Biochemist: The target is the large polyvalent protein associated domain-containing protein from Flavobacteriales.

Its sequence is: MAYITKEEVQEIREKIKSKFPTKDGWKFSIKRENYSGVKIAILQGCVNFQNKAGYSIRPTKETHPYLQQIYSIANAGNHDNSDSMTDYFDVGWYVWLSVGSWDKEYKFLKK

The starting design, a 63-residue minibinder, is: GKLKKYKVEIYYLIDKMPLIEAYPERVNADVTARDVWRRAARRARREARRHGGSFSVRVSLAN

Co-folded model of the target and the binder:
């Protein structure tokens, strides 16, 4: 059964904020979701994540490295050893990543 | 009031990353959750085809 502790979420939060610090314009929402996962929203930064729709997280050549780095931090120490053929489910925790949240638009800090 | 506010979440798997596109949608009271879902699904299908991936859509009333 998937489960993430408050301490694990805090460690993820600290690592993300260390690599993408507020002093460089970054802001995040990092929350435990139903005890089983971590939901990460990129709320502000100096990277252009916007697309035509304004809320999309569609990776581009410019943005993909940032999304991958954030995902890798949140997924560090995680596991998924599930096997649907034997009905075996072994997931550490779920990770979800977005640009903005449903009620907070991403703020692109263009110099 | 006259307007309803829905929370729309589109879940993608893109480049093996579980990514969410989420936004509010404000609609007249006569627009159903199914209508909002259909709009989101059309948008999501177009986006997913560009990446060869799958998607799912969640719509809930946000108040």
């Amino acid at each position: 059964m998937a489960y993430i502790t408050k301490e694990e979420v805090q460690e993820i939060r600290e690592k993300i904020k260390s690599k993408f610090p507020t002093k460089d314009g970054w802001k995040f929402s990092i929350k435990r979701e139903n005890y089983s996962g971590v939901k990460i929203a990129i709320l502000q930064g100096c990277v252009n994540f916007q697309n035509k729709a304004g809320y999309s997280i569609r990776p581009t050549k410019e943005t993909h490295p940032y999304l991958q780095q954030i995902y890798s931090i949140a997924n560090a120490g995680n596991h998924d050893n599930s096997d649907s053929m034997t009905d075996y489910f072994d997931v550490g925790w779920y990770v979800w990543l977005s640009v903005g949240s449903w009620d907070k638009e991403y703020k692109f800090l263009k110099k | 009031g006259k307007l309803k506010k829905y929370k729309v979440e589109i879940y993608y798997l893109i480049d093996k990353m579980p990514l969410i596109e989420a936004y509010p949608e404000r609609v007249n009271a006569d627009v159903t959750a199914r209508d909002v879902w259909r709009r989101a699904a059309r948008r999501a299908r177009r986006e997913a085809r560009r990446h060869g991936g799958s998607f799912s859509v969640r719509v809930s009333l946000a108040n």

Structural biologist: The structures and binding changes are all computed rather than measured, reflecting how a prediction model rates each variant's interface.

Biochemist: The first step puts glutamine in place of Met17, on the binder's second strand. What happens?

Structural biologist: Computed binding goes down sharply. Met17 lies against the target's helical residues Leu67, Gln68 and Tyr71, and with glutamine the model cannot place the binder reliably. A polar amide is probably a poor substitute for a greasy thioether on that patch. The starting sequence remains the working design.

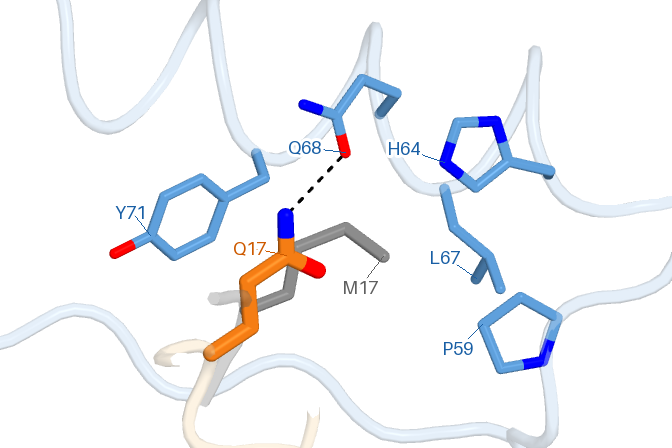
Glutamine (orange) in place of binder Met17 (gray), with target Leu67, Gln68 and Tyr71 in blue. These views use one predicted model apiece and draw its polar contacts as dashes; only those that persist from model to model count as bonds in the text.

Biochemist: What about tryptophan in place of Tyr23, on the second strand, with asparagine in place of Glu47, on the helix?

Structural biologist: That comes out ahead in the prediction, and both edits enter the working design. Either ring at position 23 only grazes target Trp102. Position 47 gives up a salt bridge with target Arg58 and settles against target Ile57, while binder Ile14 moves from target Pro59 to Ile57 and binder Tyr11 gains a hydrogen bond to target Lys39. The repacking may help, but neither edit can be credited alone.

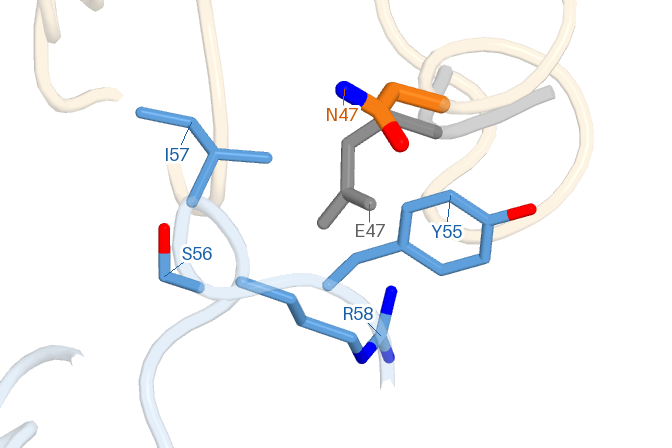
Asparagine in place of binder Glu47, with target Ile57 and Arg58.

Biochemist: And tyrosine in place of Glu21, on the second strand?

Structural biologist: It is predicted to bind more weakly, so Glu21 stays. The glutamate hardly reaches target Ile57, whereas the ring meets the target's Phe49, Gln50, Ile57 and Val99. But the binder shifts, parting its Lys5 from target Trp102 and breaking its Tyr11 hydrogen bond to target Lys39. Accommodating the ring in this pose seems to cost more than it returns.

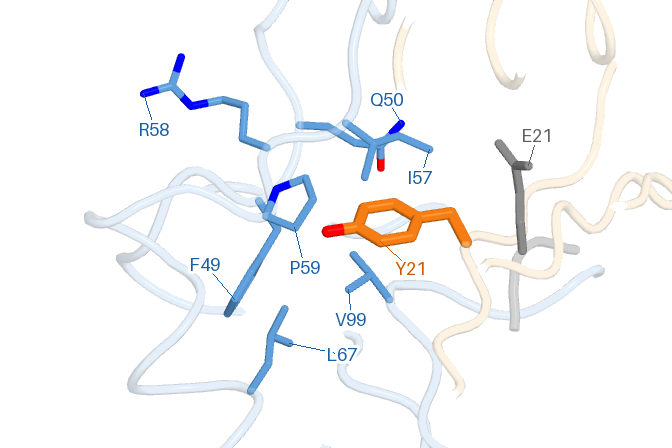
Tyrosine in place of binder Glu21, with target Phe49, Gln50, Ile57 and Val99.

Biochemist: Next door, how does proline in place of Ala22 fare?

Structural biologist: The calculation favors it, and it is carried forward. Alanine touches target Trp102, and proline extends that contact to target Ser98 and Ser101. Binder Asp15 also regains a hydrogen bond to target His64 that the starting design has. The proline ring plausibly fills more of this surface while restraining the backbone.

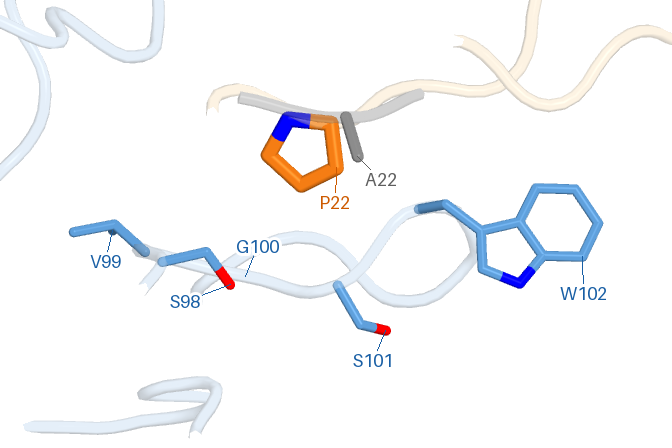
Proline in place of binder Ala22, with target Ser98, Ser101 and Trp102.

Biochemist: On the first strand, what does methionine in place of Lys5 do?

Structural biologist: Computed binding is about level, and Lys5 stays. Lysine rests on target Trp102, while methionine scarcely reaches it, which suggests that this particular contact contributes little.

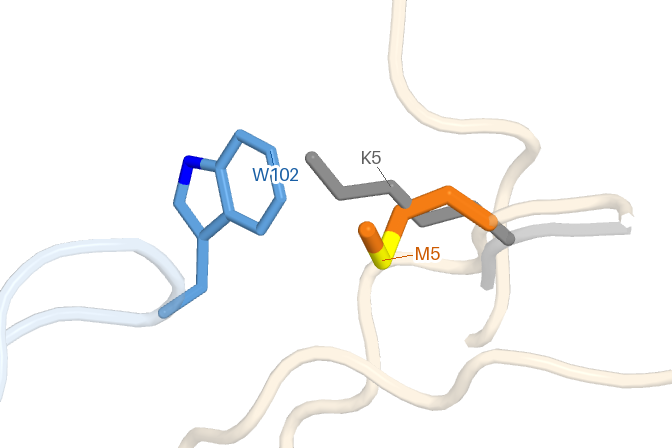
Methionine in place of binder Lys5, with target Trp102.

Biochemist: This step has glutamine in place of Pro18, on the second strand, and valine in place of Asn47. How does it compare?

Structural biologist: The prediction is essentially unchanged, so neither is kept. Pro18 sits against target Tyr71 and Val95. Glutamine preserves the backbone pairing with target Leu97, hydrogen-bonds to the target's Val95 backbone and leans on target Trp96, while its own backbone bonds to Tyr71. Valine, however, loses Asn47's contact with target Ile57. Gains and losses may cancel, or both may be small.

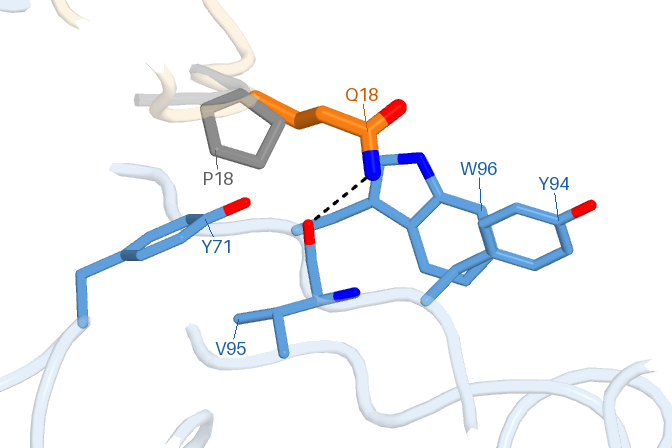
Glutamine in place of binder Pro18, with target Tyr71, Val95 and Trp96.

Biochemist: What of glutamine in place of Glu9, on the first strand, and tyrosine in place of Leu19, on the second?

Structural biologist: The pair falls far behind in the prediction and is dropped. Glu9's salt bridge with target Lys39 becomes a hydrogen bond. Tyrosine keeps leucine's contacts with target Ile57 and Leu97 and adds Ser98, but binder Asp15 lets go of target His64. Lost charge pairing, a bulky ring in a leucine-sized site, or both could be responsible.

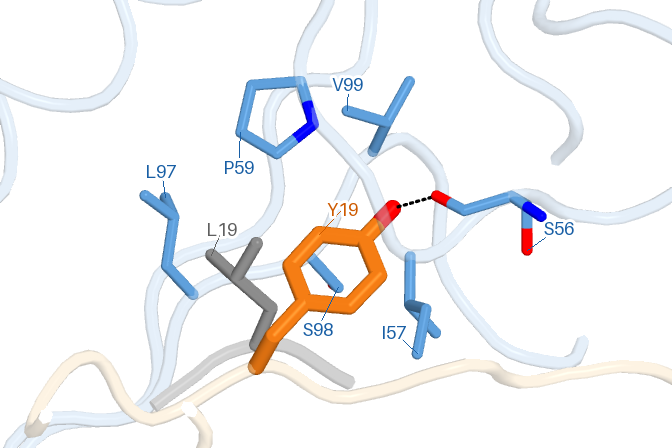
Tyrosine in place of binder Leu19, with target Ile57, Leu97 and Ser98.

Biochemist: And lysine in place of Pro24, further along the second strand?

Structural biologist: It makes no real difference to computed binding, and Pro24 remains. Lysine keeps proline's contact with target Trp102, adds a backbone hydrogen bond to it and reaches target Asp103. Meanwhile binder Lys5 leaves Trp102 and binder Asp15 loses its bond to target His64, perhaps offsetting the gain.

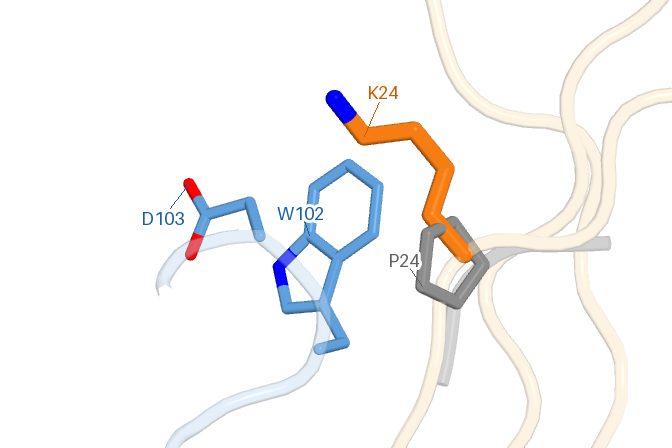
Lysine in place of binder Pro24, with target Trp102 and Asp103.

Biochemist: How about aspartate in place of Glu9 together with alanine in place of Leu19?

Structural biologist: The calculation strongly disfavors that, and neither is adopted. No dependable binding arrangement emerges. Both side chains get shorter, so aspartate may struggle to reach target Lys39, and alanine may leave a gap beside target Ile57 and Leu97. This step cannot separate the two.

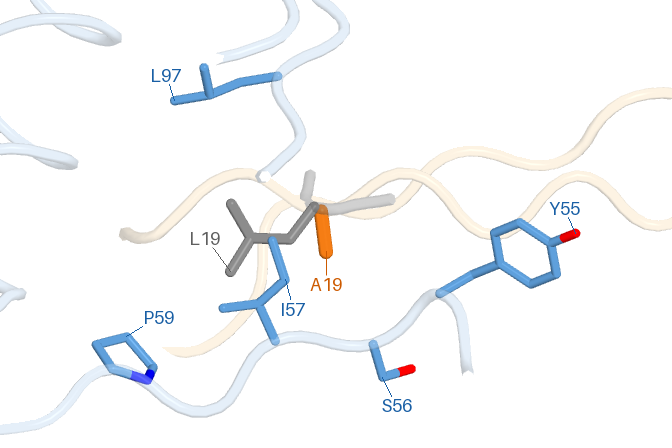
Alanine in place of binder Leu19, with target Ile57, Pro59 and Leu97.

Biochemist: What follows from glutamate in place of Tyr11, on the first strand, plus histidine in place of Trp23?

Structural biologist: A large drop in computed binding, so the working design stands. Tyr11 lies against target Trp96, which glutamate only brushes, and binder Ile14 and His51 lose touch with target Ile57 and Arg58, respectively. Position 23 stays marginal to target Trp102. Lost aromatic packing at position 11 looks the likelier cause, though histidine could contribute.

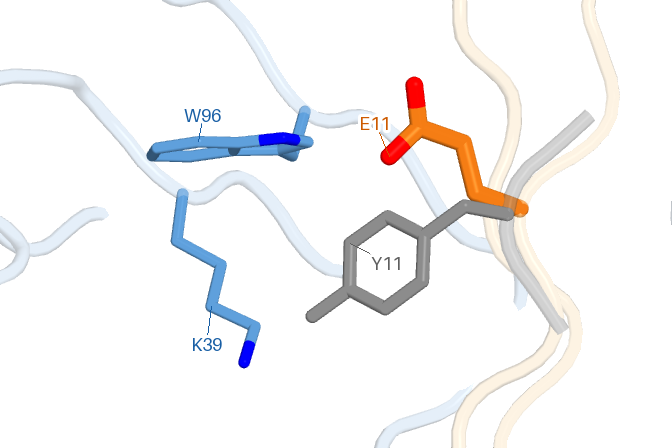
Glutamate in place of binder Tyr11, with target Lys39 and Trp96.

Biochemist: And tryptophan in place of Leu19, with glutamine in place of His51 on the helix?

Structural biologist: This variant is predicted to bind far more weakly and is set aside. Position 19 leaves target Ile57 and Leu97 for Pro59 and Leu67, and the backbone hydrogen bond between binder Pro18 and target Leu97 disappears. Glutamine also loses most of histidine's contact with target Arg58. The indole may pry the paired strands apart, although its effect is not isolated.

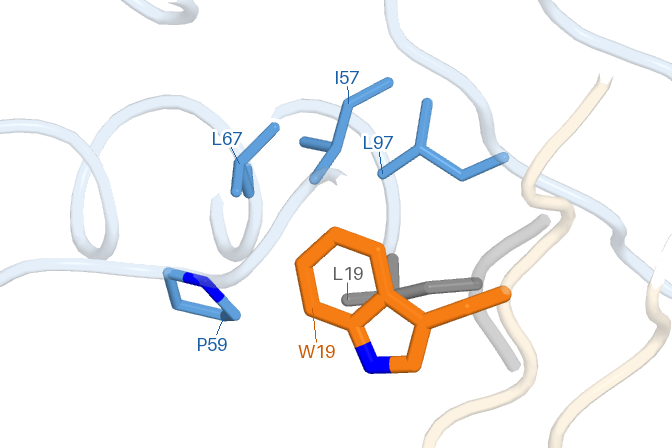
Tryptophan in place of binder Leu19, with target Ile57, Pro59, Leu67 and Leu97.

Biochemist: In the loop between the first two strands, what about arginine in place of Lys16?

Structural biologist: The two come out about even in the prediction, and Lys16 is retained. Either residue just skims target Tyr71, so keeping the charge at such a peripheral site would be expected to matter little.

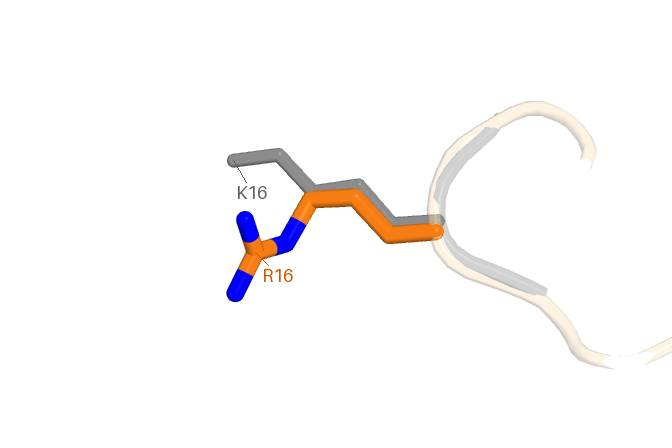
Arginine in place of binder Lys16, with no target residue near enough to be drawn.

Biochemist: How does tryptophan in place of Lys7, on the first strand, turn out?

Structural biologist: Computed binding falls steeply, and the edit is discarded. Lys7 rests on target Trp102, near the like-charged target Lys39. Tryptophan contacts Trp102 and neighboring Asp103, but the binder's Lys5, Pro24 and Ala62 all lose Trp102, and the binder's own Arg58 ends up near Lys39. The large ring apparently disrupts the cluster around the target's tryptophan.

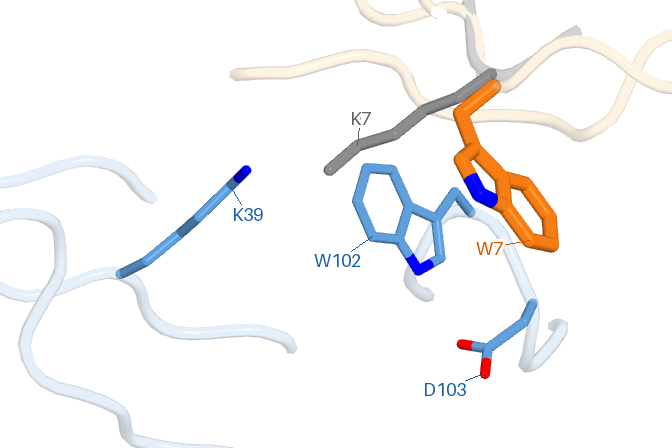
Tryptophan in place of binder Lys7, with target Lys39, Trp102 and Asp103.

Biochemist: What does asparagine in place of Leu19 do by itself?

Structural biologist: It comes out far behind in the prediction, so leucine stays. The model finds no convincing way to seat this variant. Asparagine is close to leucine in size but polar, which suggests that target Ile57 and Leu97 need a hydrophobic partner here.

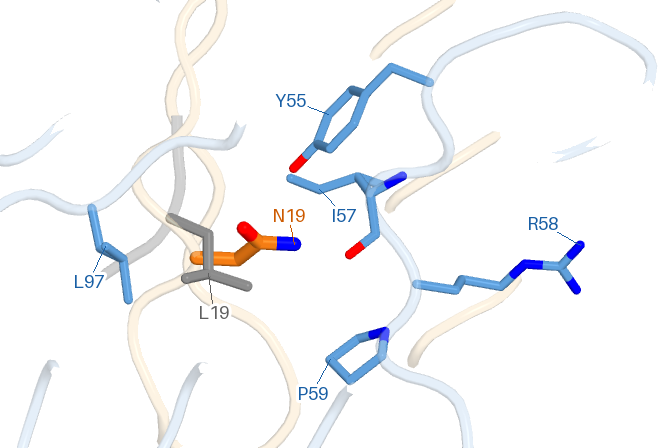
Asparagine in place of binder Leu19, overlaid on the working design's pose, with target Ile57, Pro59 and Leu97.

Biochemist: And asparagine in place of Tyr12, on the first strand?

Structural biologist: That is heavily disfavored by the calculation and is not kept. Tyr12 covers target Ile57, and with asparagine the binder's placement becomes uncertain. The ring may shield that hydrophobic residue, support the binder's own fold, or both.

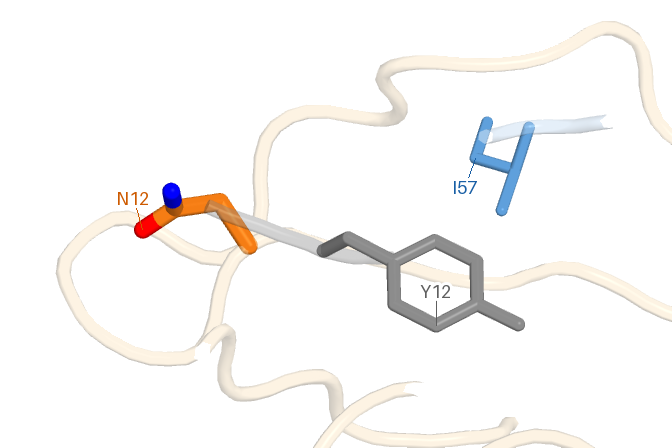
Asparagine in place of binder Tyr12, overlaid on the working design's pose, with target Ile57.

Biochemist: What happens with arginine in place of Pro18?

Structural biologist: Computed binding goes up, and Arg18 joins the working design. Where proline lies against target Tyr71 and Val95, arginine runs along target Tyr94 and Trp96 and forms a salt bridge with target Asp80. Its backbone bonds to Tyr71 and still pairs with target Leu97. Glutamine makes similar backbone bonds, so the charge and longer reach may be what helps, though the glutamine step also alters position 47.

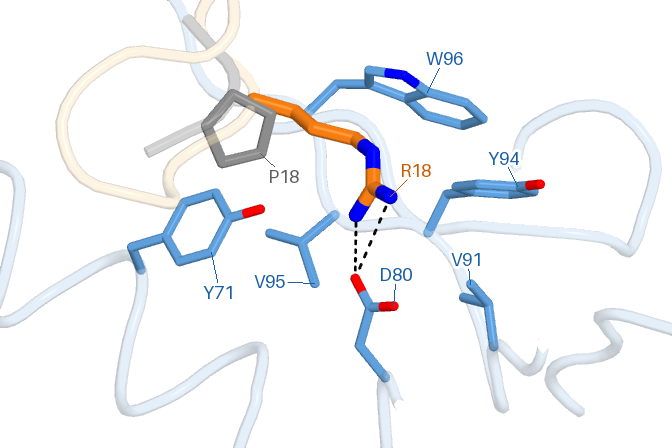
Arginine in place of binder Pro18, with target Tyr71, Asp80, Tyr94 and Trp96.

Biochemist: On this working design, how does tyrosine in place of Glu21 fare?

Structural biologist: Predicted binding holds about steady, and Glu21 stays. Glutamate now touches target Ile57, while tyrosine lies on target Tyr55 and Ser56, and binder Tyr12 moves from Ile57 to those same residues. It looks like an even trade. The same edit is disfavored earlier, so its effect seems to depend on the surrounding sequence.

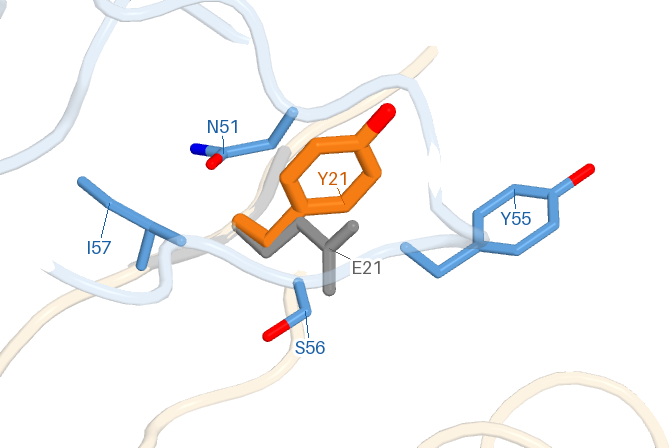
Tyrosine in place of binder Glu21, with target Tyr55, Ser56 and Ile57.

Biochemist: Which design comes out best overall?

Structural biologist: The one with arginine in place of Pro18, proline in place of Ala22, tryptophan in place of Tyr23 and asparagine in place of Glu47. It is predicted to bind far more tightly than the start, with a confidently modelled interface.

Its sequence is: GKLKKYKVEIYYLIDKMRLIEPWPERVNADVTARDVWRRAARRARRNARRHGGSFSVRVSLAN

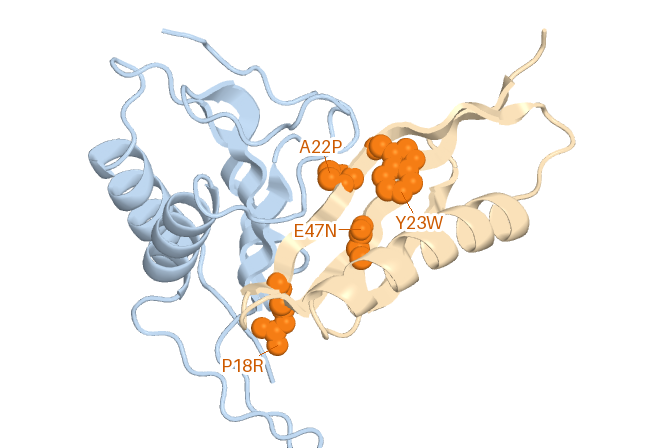
The final complex, with the target pale blue, the binder pale orange and the side chains that differ from the start as orange spheres.

Biochemist: So what does this target want from a binder?

Structural biologist: The predictions favor a second strand that pairs with the backbone of target Leu97 through binder positions 18 and 20. Along it they prefer hydrophobic Met17 against the target's helix, medium-sized, aliphatic Leu19 against target Ile57 and Leu97, long, positive Arg18 reaching target Asp80, and compact Pro22 beside target Trp102. On the first strand they favor aromatic Tyr12 over target Ile57 and, judging from paired edits, Tyr11 on target Trp96 and Glu9 opposite target Lys39. Binder Trp23 and Asn47 are supported only as a pair.

They argue against polar amides at binder positions 12, 17 and 19, tryptophan at 7, and probably anything much larger or smaller than leucine at 19. Positions 5, 16 and 24 tolerate the edits tried. Extra contacts from a bigger side chain are not enough to raise computed binding when the surrounding interface gives way.